Client: The target is 8-oxo-dGTP diphosphatase from the Terrabacteria group: MSRIIHVVGAVILRDGLVMAAQRGAGQSMAGMWEFPGGKIEPGETPEQSLARELREELLVEVEVGDFVARSDYDYSFGTVRLDAYVCRLVSGQPQLTEHEAVGWFTPEELAGLDWAPADVPVVVELEKLLSAQGR

The starting minibinder is: RLSEEEYRREADAILREIYRLGEKYAGNSDVLDVVEYIFKEVEKYEDSKPLLLVAEIYYRMLKRFIKEEGEEEEEEQ

Here is the predicted structure of the unmutated complex.
């Protein structure tokens, strides 16, 4: 199978912390960490897709900001193309609807999580961006 | 707080271990594909601190992948 699965992911920042979500038992790679998001539906912009996905998965409203990174990873089920964007939490408190857990992590803590492969380049790019902003 | 040389030394040590796992599990093409991917990605990082970061993350990812494949990994403590 050689299709591309185009997904978006949210790098939610709040008070110097980064949100990450742990994949649930009903998902592939259960127990691994990811930036929350999902497939772009036909006719959606990346911003619209992120808003919809975060509303559905976490019951929150976000403002979608700058692009962080694109990651292509070849899984056995297809190539996942992840486009990640900075997001700011506008309203709501994150609720678990399908993820096993969510957490807020310092930039230093991110490296210790067991990331899904597609999310790793986003983590590394984010670390570079946050280090540059720290000075 | 590590110096540039300390970051590079630690990153190189981790990359050598990743390479060793690739050789140990060479009979599993899925493991080899992951290792090949890792070395391709790490080539993008010239600075030692980002290189160490990516090496640490990929090493943990690889160890988890090997475990999920049902392979033995008891050589390290």

Consultant: Every structure and binding effect here is a prediction, as none of these binders has been made or tested.

Client: What does p.Tyr37Phe/p.Arg60Tyr do to the binder?

Consultant: It scores below the starting sequence, with no reliable placement on the target. Binder Tyr37 originally rests on target Tyr73, while Arg60 hydrogen-bonds to the target's Ala111 backbone and forms a salt bridge with Asp114. Tyrosine cannot supply that positive charge, which may explain the loss.

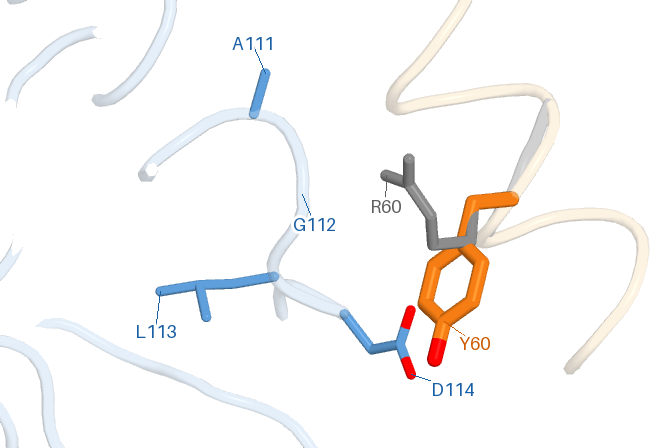
Binder p.Arg60Tyr on the earlier pose by target Ala111 and Asp114, with the old side chain gray, the new orange and target residues blue. Dashes in these pictures mark polar contacts in a single prediction; some don't hold up in repeat predictions, and the text doesn't count them.

Client: And p.Asp30Asn/p.Tyr45Phe?

Consultant: This variant is predicted to bind far more tightly and becomes the parent sequence for further mutations. Without its hydroxyl, binder loop residue 45 keeps target Val124 and adds Lys128; residue 30 has no stable contact either way. The binder shifts, gaining salt bridges to target Glu108 and Arg135 while Tyr37 leaves target Tyr73. Phenylalanine may suit the nonpolar valine better, but neither mutation is isolated.

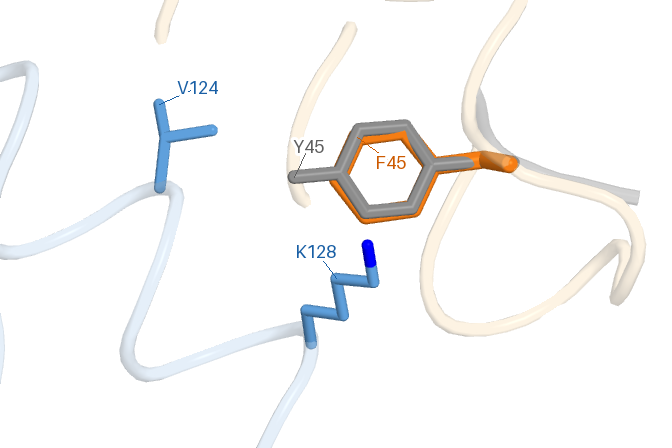
Binder p.Tyr45Phe by target Val124 and Lys128, overlaid on the new pose.

Client: What about p.Ser29Glu/p.Pro50Ser?

Consultant: By the score it is far inferior, and its position is uncertain. In the parent sequence, Pro50 of binder helix 3 touches target Ser131, and Ser29 makes no lasting contact. So little contact does not explain so large a drop.

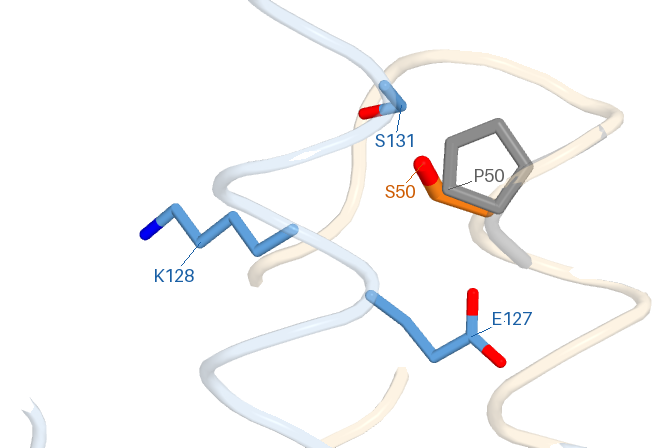
Binder p.Pro50Ser on the earlier pose by target Glu127, Lys128 and Ser131.

Client: How does p.Tyr37Phe/p.Ile57Leu/p.Met61Tyr fare?

Consultant: It is predicted to boost binding, and all three mutations are carried forward. As the binder shifts, Phe37 in helix 2 reaches target Tyr73. In helix 3, Leu57 keeps target Ala111 and Val123 and adds Trp115 and Val120, while Tyr61 trades Val120 for Met32 and Pro117. Fuller coverage of this hydrophobic surface probably outweighs the lost salt bridge to target Arg135.

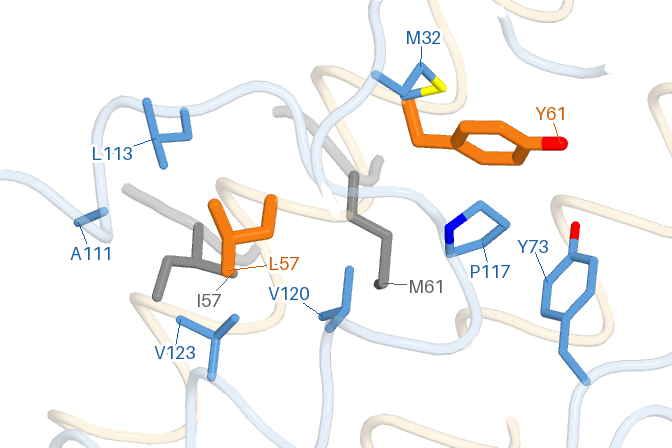
Binder p.Ile57Leu/p.Met61Tyr among target Met32, Ala111, Pro117, Val120 and Val123.

Client: And p.Leu57Met/p.Arg60Leu/p.Tyr61Trp?

Consultant: It scores far below the parent sequence, with no dependable docking. Binder Arg60 normally bonds to target Asp114 and the backbone of Ala111 and Leu113, which a leucine side chain cannot do. Reshaping two hydrophobic contacts may add to the cost.

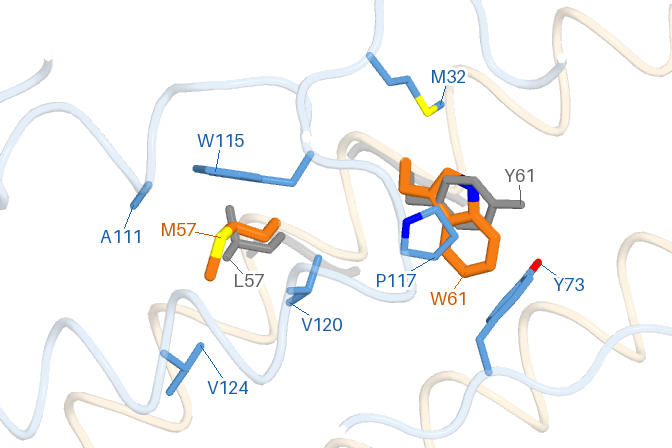
Binder p.Leu57Met/p.Tyr61Trp by target Met32, Trp115, Pro117 and Val120.

Client: What comes of p.Glu41Val/p.Phe45Tyr/p.Leu57Lys?

Consultant: Predicted binding is much weaker, and no clear arrangement emerges. Binder Glu41 only grazes target Pro121, and Tyr45 restores the hydroxyl near target Val124. My main suspect is Lys57, which brings a charge where leucine sits among the target's nonpolar side chains.

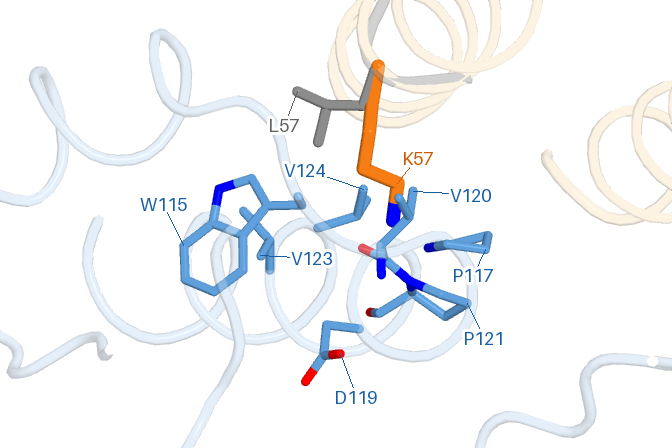
Binder p.Leu57Lys on the earlier pose by target Trp115, Val120 and Val123.

Client: And p.Phe45Met/p.Arg64Glu?

Consultant: The pair is predicted to diminish binding sharply, leaving the complex unresolved. Binder 45 gives up the ring that meets target Val124. Binder Arg64 lies against target Met32 and donates a hydrogen bond to the Ala30 backbone, which negatively charged glutamate is unsuited to do.

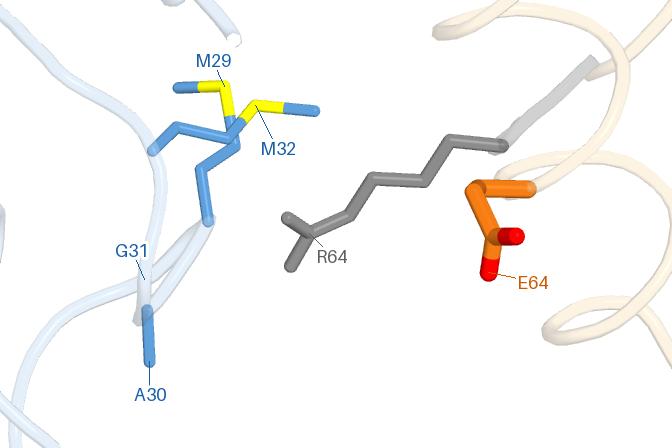
Binder p.Arg64Glu beside target Ala30 and Met32.

Client: How about p.Phe37Tyr/p.Val54Met/p.Tyr61Glu?

Consultant: It is far inferior by the score and has no trustworthy fit. Binder Glu61 puts a charge where a ring covers target Met32 and Pro117, plausibly a poor exchange. The longer Met54 could also crowd target Val124, and Tyr37 adds a hydroxyl near target Tyr73.

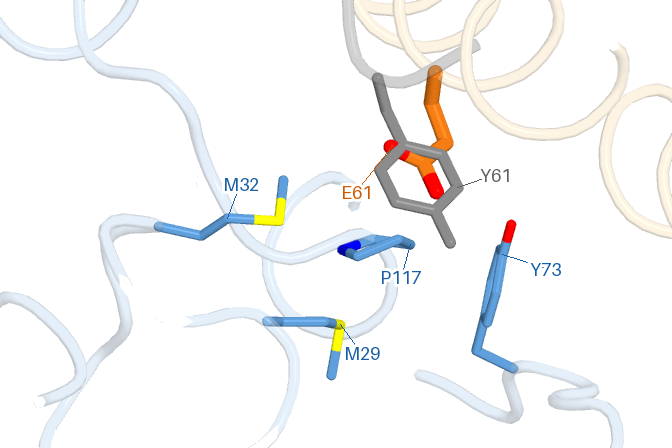
Binder p.Tyr61Glu by target Met32, Tyr73 and Pro117.

Client: And p.Phe37Trp/p.Leu53Ile?

Consultant: That scores below the parent sequence. Binder Trp37 keeps target Tyr73 and adds Asp74, Pro117 and a hydrogen bond to the Asp72 backbone. However, Ile53 retains only target Val124, losing Ala111 and Glu127, and binder Leu57 lets go of Val123. Thinner packing along helix 3 may cost more than the larger ring gains.

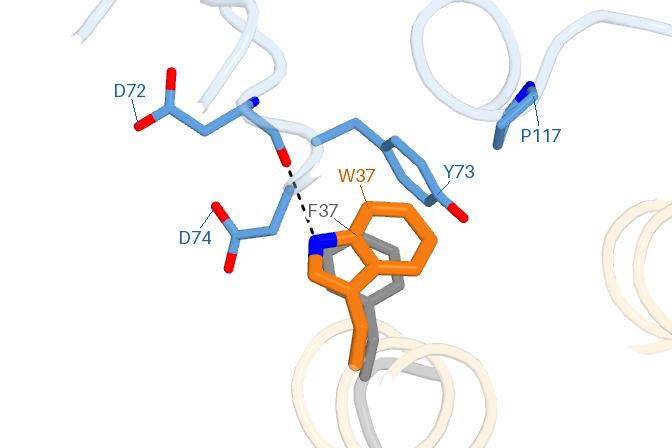
Binder p.Phe37Trp by target Asp72, Tyr73, Asp74 and Pro117.

Client: What does p.Lys49Pro/p.Leu53Tyr/p.Arg64Glu give?

Consultant: A much lower score, without a credible binding mode. Binder Lys49 has no persistent contact, though proline could alter the start of helix 3. Tyr53 must fit leucine's place against target Ala111, Val124 and Glu127, and Glu64 again removes the donor to target Ala30.

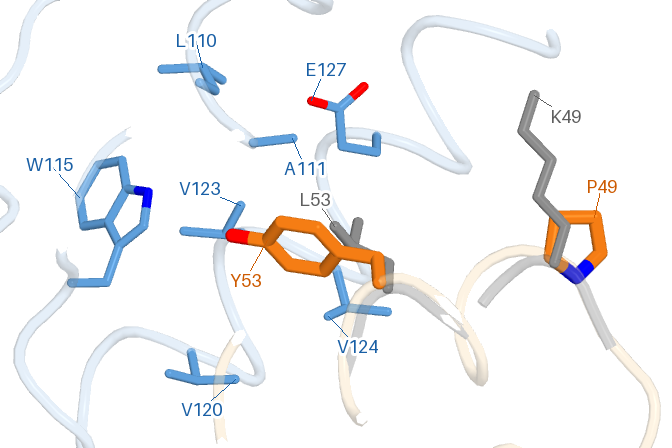
Binder p.Lys49Pro/p.Leu53Tyr on the earlier pose by target Ala111, Val124 and Glu127.

Client: And p.Tyr58Phe/p.Tyr61Val/p.Arg64Glu?

Consultant: This variant is predicted to bind far more weakly, and its placement is doubtful. Binder Tyr58 lies on target Pro117 and Val120, and phenylalanine at least preserves its ring. Val61 may be too short to span target Met32 and Pro117, while Glu64 recurs in another large loss.

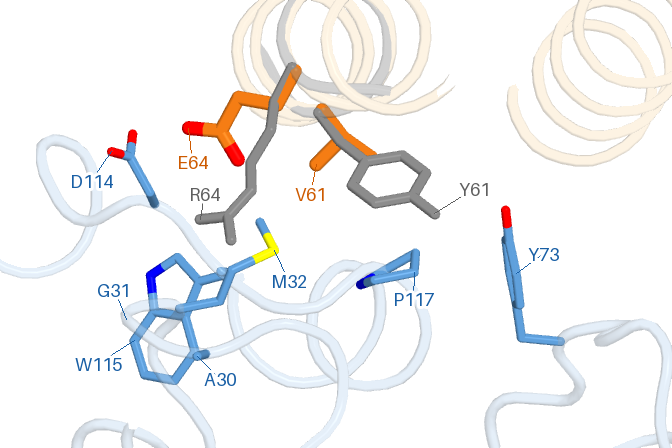
Binder p.Tyr61Val/p.Arg64Glu on the earlier pose by target Ala30, Met32 and Pro117.

Client: What about p.Tyr58Trp/p.Arg60Ile/p.Tyr61Leu?

Consultant: It scores far below the parent sequence, with no convincing complex. Both binder tyrosines around target Pro117 change shape, and Ile60 cannot pair with target Asp114. Hydrophobicity alone seems insufficient here.

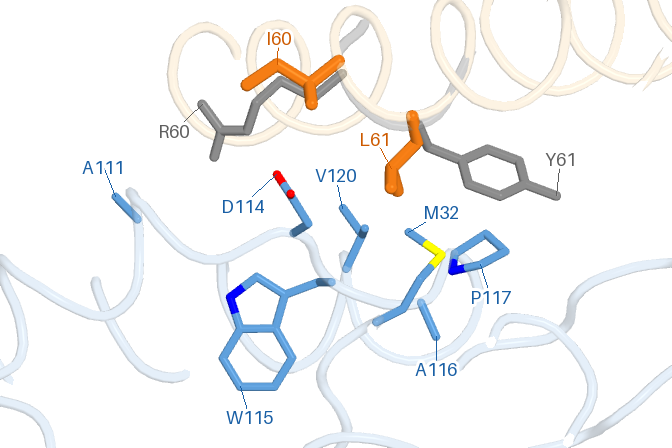
Binder p.Arg60Ile/p.Tyr61Leu on the earlier pose by target Met32, Asp114 and Pro117.

Client: And p.Arg60Glu/p.Arg64Trp?

Consultant: Predicted binding falls steeply, and the binder docks differently. Its Glu60 abandons target Asp114 for Val120, perhaps through charge repulsion. Its Trp64 leaves target Ala30 and Met32 for Pro121, Glu125 and the Arg70 backbone. The two arginines apparently help set the orientation.

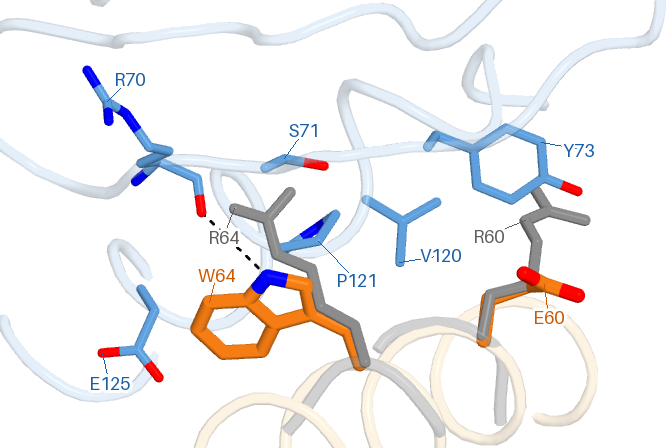
Binder p.Arg60Glu/p.Arg64Trp by target Arg70, Val120, Pro121 and Glu125, overlaid on the new pose.

Client: How does p.Leu53Trp/p.Tyr61Trp/p.Arg64Tyr compare?

Consultant: It scores about level, so the parent sequence stays. In a shifted pose, binder Trp53 loses target Val124 but reaches Pro107 and Glu108. Trp61 leaves target Met32 to cover Tyr73, Pro117, Val120 and Pro121, also hydrogen-bonding to the Pro117 backbone. Tyr64 joins it on Tyr73 and Pro117. This aromatic packing may offset the lost bond to target Ala30.

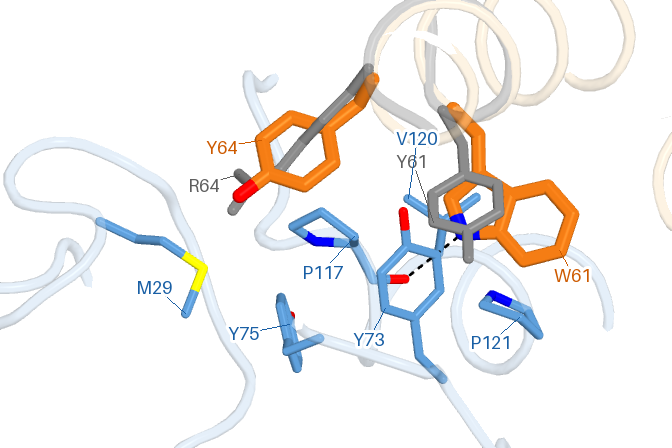
Binder p.Tyr61Trp/p.Arg64Tyr by target Tyr73, Pro117 and Val120, overlaid on the new pose.

Client: And p.Tyr61Asp/p.Arg64Ser?

Consultant: By the score it is greatly inferior, with no settled position. Short polar side chains replace both binder residues that cover target Met32, probably leaving it and Pro117 poorly packed.

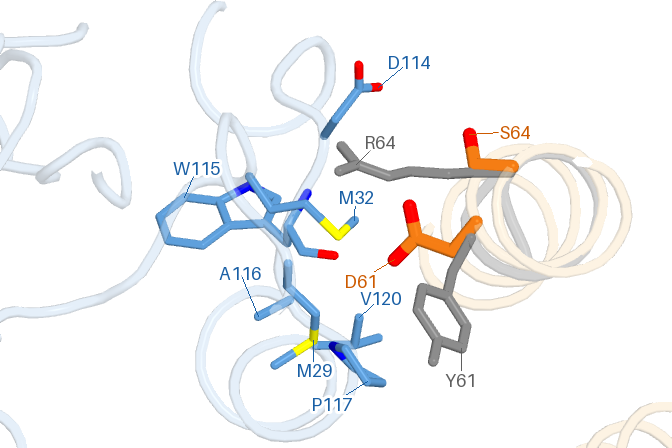
Binder p.Tyr61Asp/p.Arg64Ser on the earlier pose by target Met32 and Pro117.

Client: What happens with p.Tyr58Phe/p.Arg64Leu?

Consultant: They are predicted to diminish binding greatly. Binder Phe58 slides from target Pro117 and Val120 to Val124, and Leu64 trades target Ala30 and Met32 for Pro117. The shift also brings like charges together, binder Glu41 near target Glu125 and binder Lys44 near target Lys128, which probably hurts.

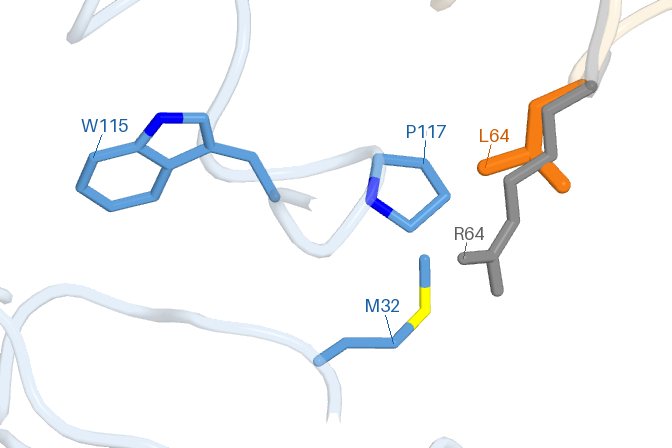
Binder p.Arg64Leu by target Met32, Trp115 and Pro117, overlaid on the new pose.

Client: And p.Tyr58Phe/p.Arg60Met?

Consultant: It scores far lower and cannot be placed reliably. Methionine is long like arginine but lacks the charge and donors that hold target Asp114 and the nearby backbone. The missing hydroxyl at binder 58 could matter too, since that mutation never appears alone.

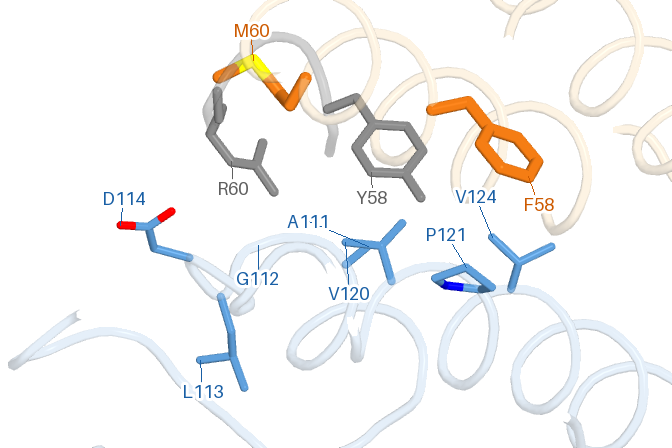
Binder p.Tyr58Phe/p.Arg60Met by target Ala111, Asp114 and Val120.

Client: What about p.Asp33Asn/p.Pro50Ser/p.Glu56Arg?

Consultant: This variant is superior by the score and becomes the parent sequence. Binder Ser50 touches target Lys128 as proline does, residues 33 and 56 make no stable contact before or after, and Phe45 gains target Pro121. The contacts explain little, though a less negative binder might suit this target's acidic residues. The earlier loss involving p.Pro50Ser may therefore reflect p.Ser29Glu or the different background.

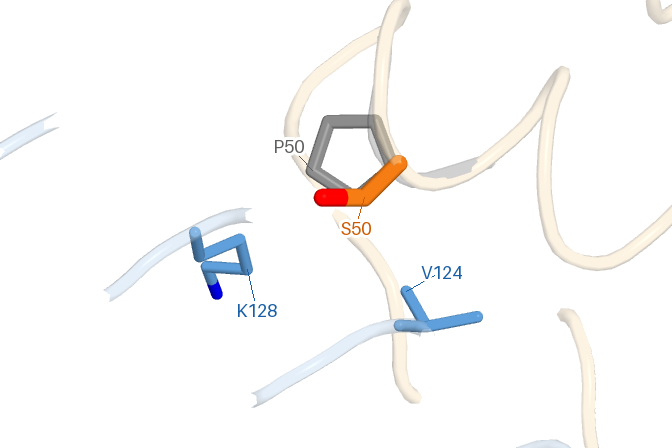
Binder p.Pro50Ser by target Val124 and Lys128.

Client: And p.Leu57Gln/p.Tyr58Gln?

Consultant: It is predicted to bind much more weakly despite new hydrogen bonds, from binder Gln57 to the target's Trp115 backbone and from Gln58 to target Tyr73. Residue 57 loses target Ala111 and Val123, residue 58 loses Pro117 and Val120, and binder Val54 leaves Val124. Polar bonds seem a poor substitute for this hydrophobic packing.

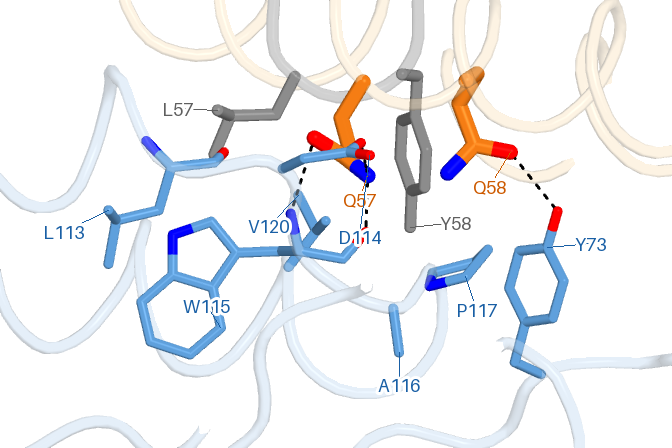
Binder p.Leu57Gln/p.Tyr58Gln by target Tyr73, Trp115, Pro117 and Val120.

Client: Which design is best overall?

Consultant: The parent sequence carrying p.Asp30Asn/p.Asp33Asn/p.Tyr37Phe/p.Tyr45Phe/p.Pro50Ser/p.Glu56Arg/p.Ile57Leu/p.Met61Tyr. It scores far above the start, and its interface is confidently predicted: RLSEEEYRREADAILREIYRLGEKYAGNSNVLNVVEFIFKEVEKFEDSKSLLLVARLYYRYLKRFIKEEGEEEEEEQ

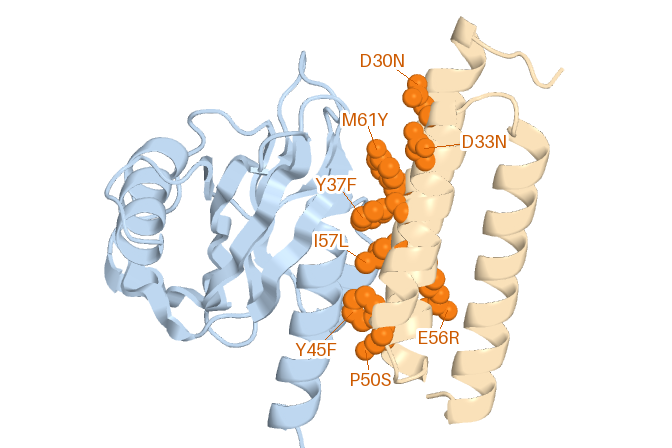
The final complex, target pale blue and binder pale orange, with side chains that differ from the start as orange spheres.

Client: So what does this target want from a binder?

Consultant: The predictions favor a hydrophobic face on binder helix 3: Leu53, Val54 and Leu57 against target Ala111, Trp115, Val120, Val123 and Val124, with Tyr58 and Tyr61 around target Pro117. Binder Phe37 on target Tyr73 and Phe45 on target Pro121 and Val124 extend that face.

At the edges, they favor binder Arg60 holding target Asp114 and the adjacent backbone, Arg64 at target Ala30 and Met32, and Asp47 paired with target Lys128. Every variant replacing Arg60 scores lower, whereas tyrosine at 64 holds level alongside tryptophans at 53 and 61.

Because mutations always come in groups, single-residue preferences remain inferences. With that limit, the predictions argue against charged or strongly polar side chains at binder 57 and 58, small or acidic ones at 61 and 64, and giving up hydrophobic packing for extra hydrogen bonds.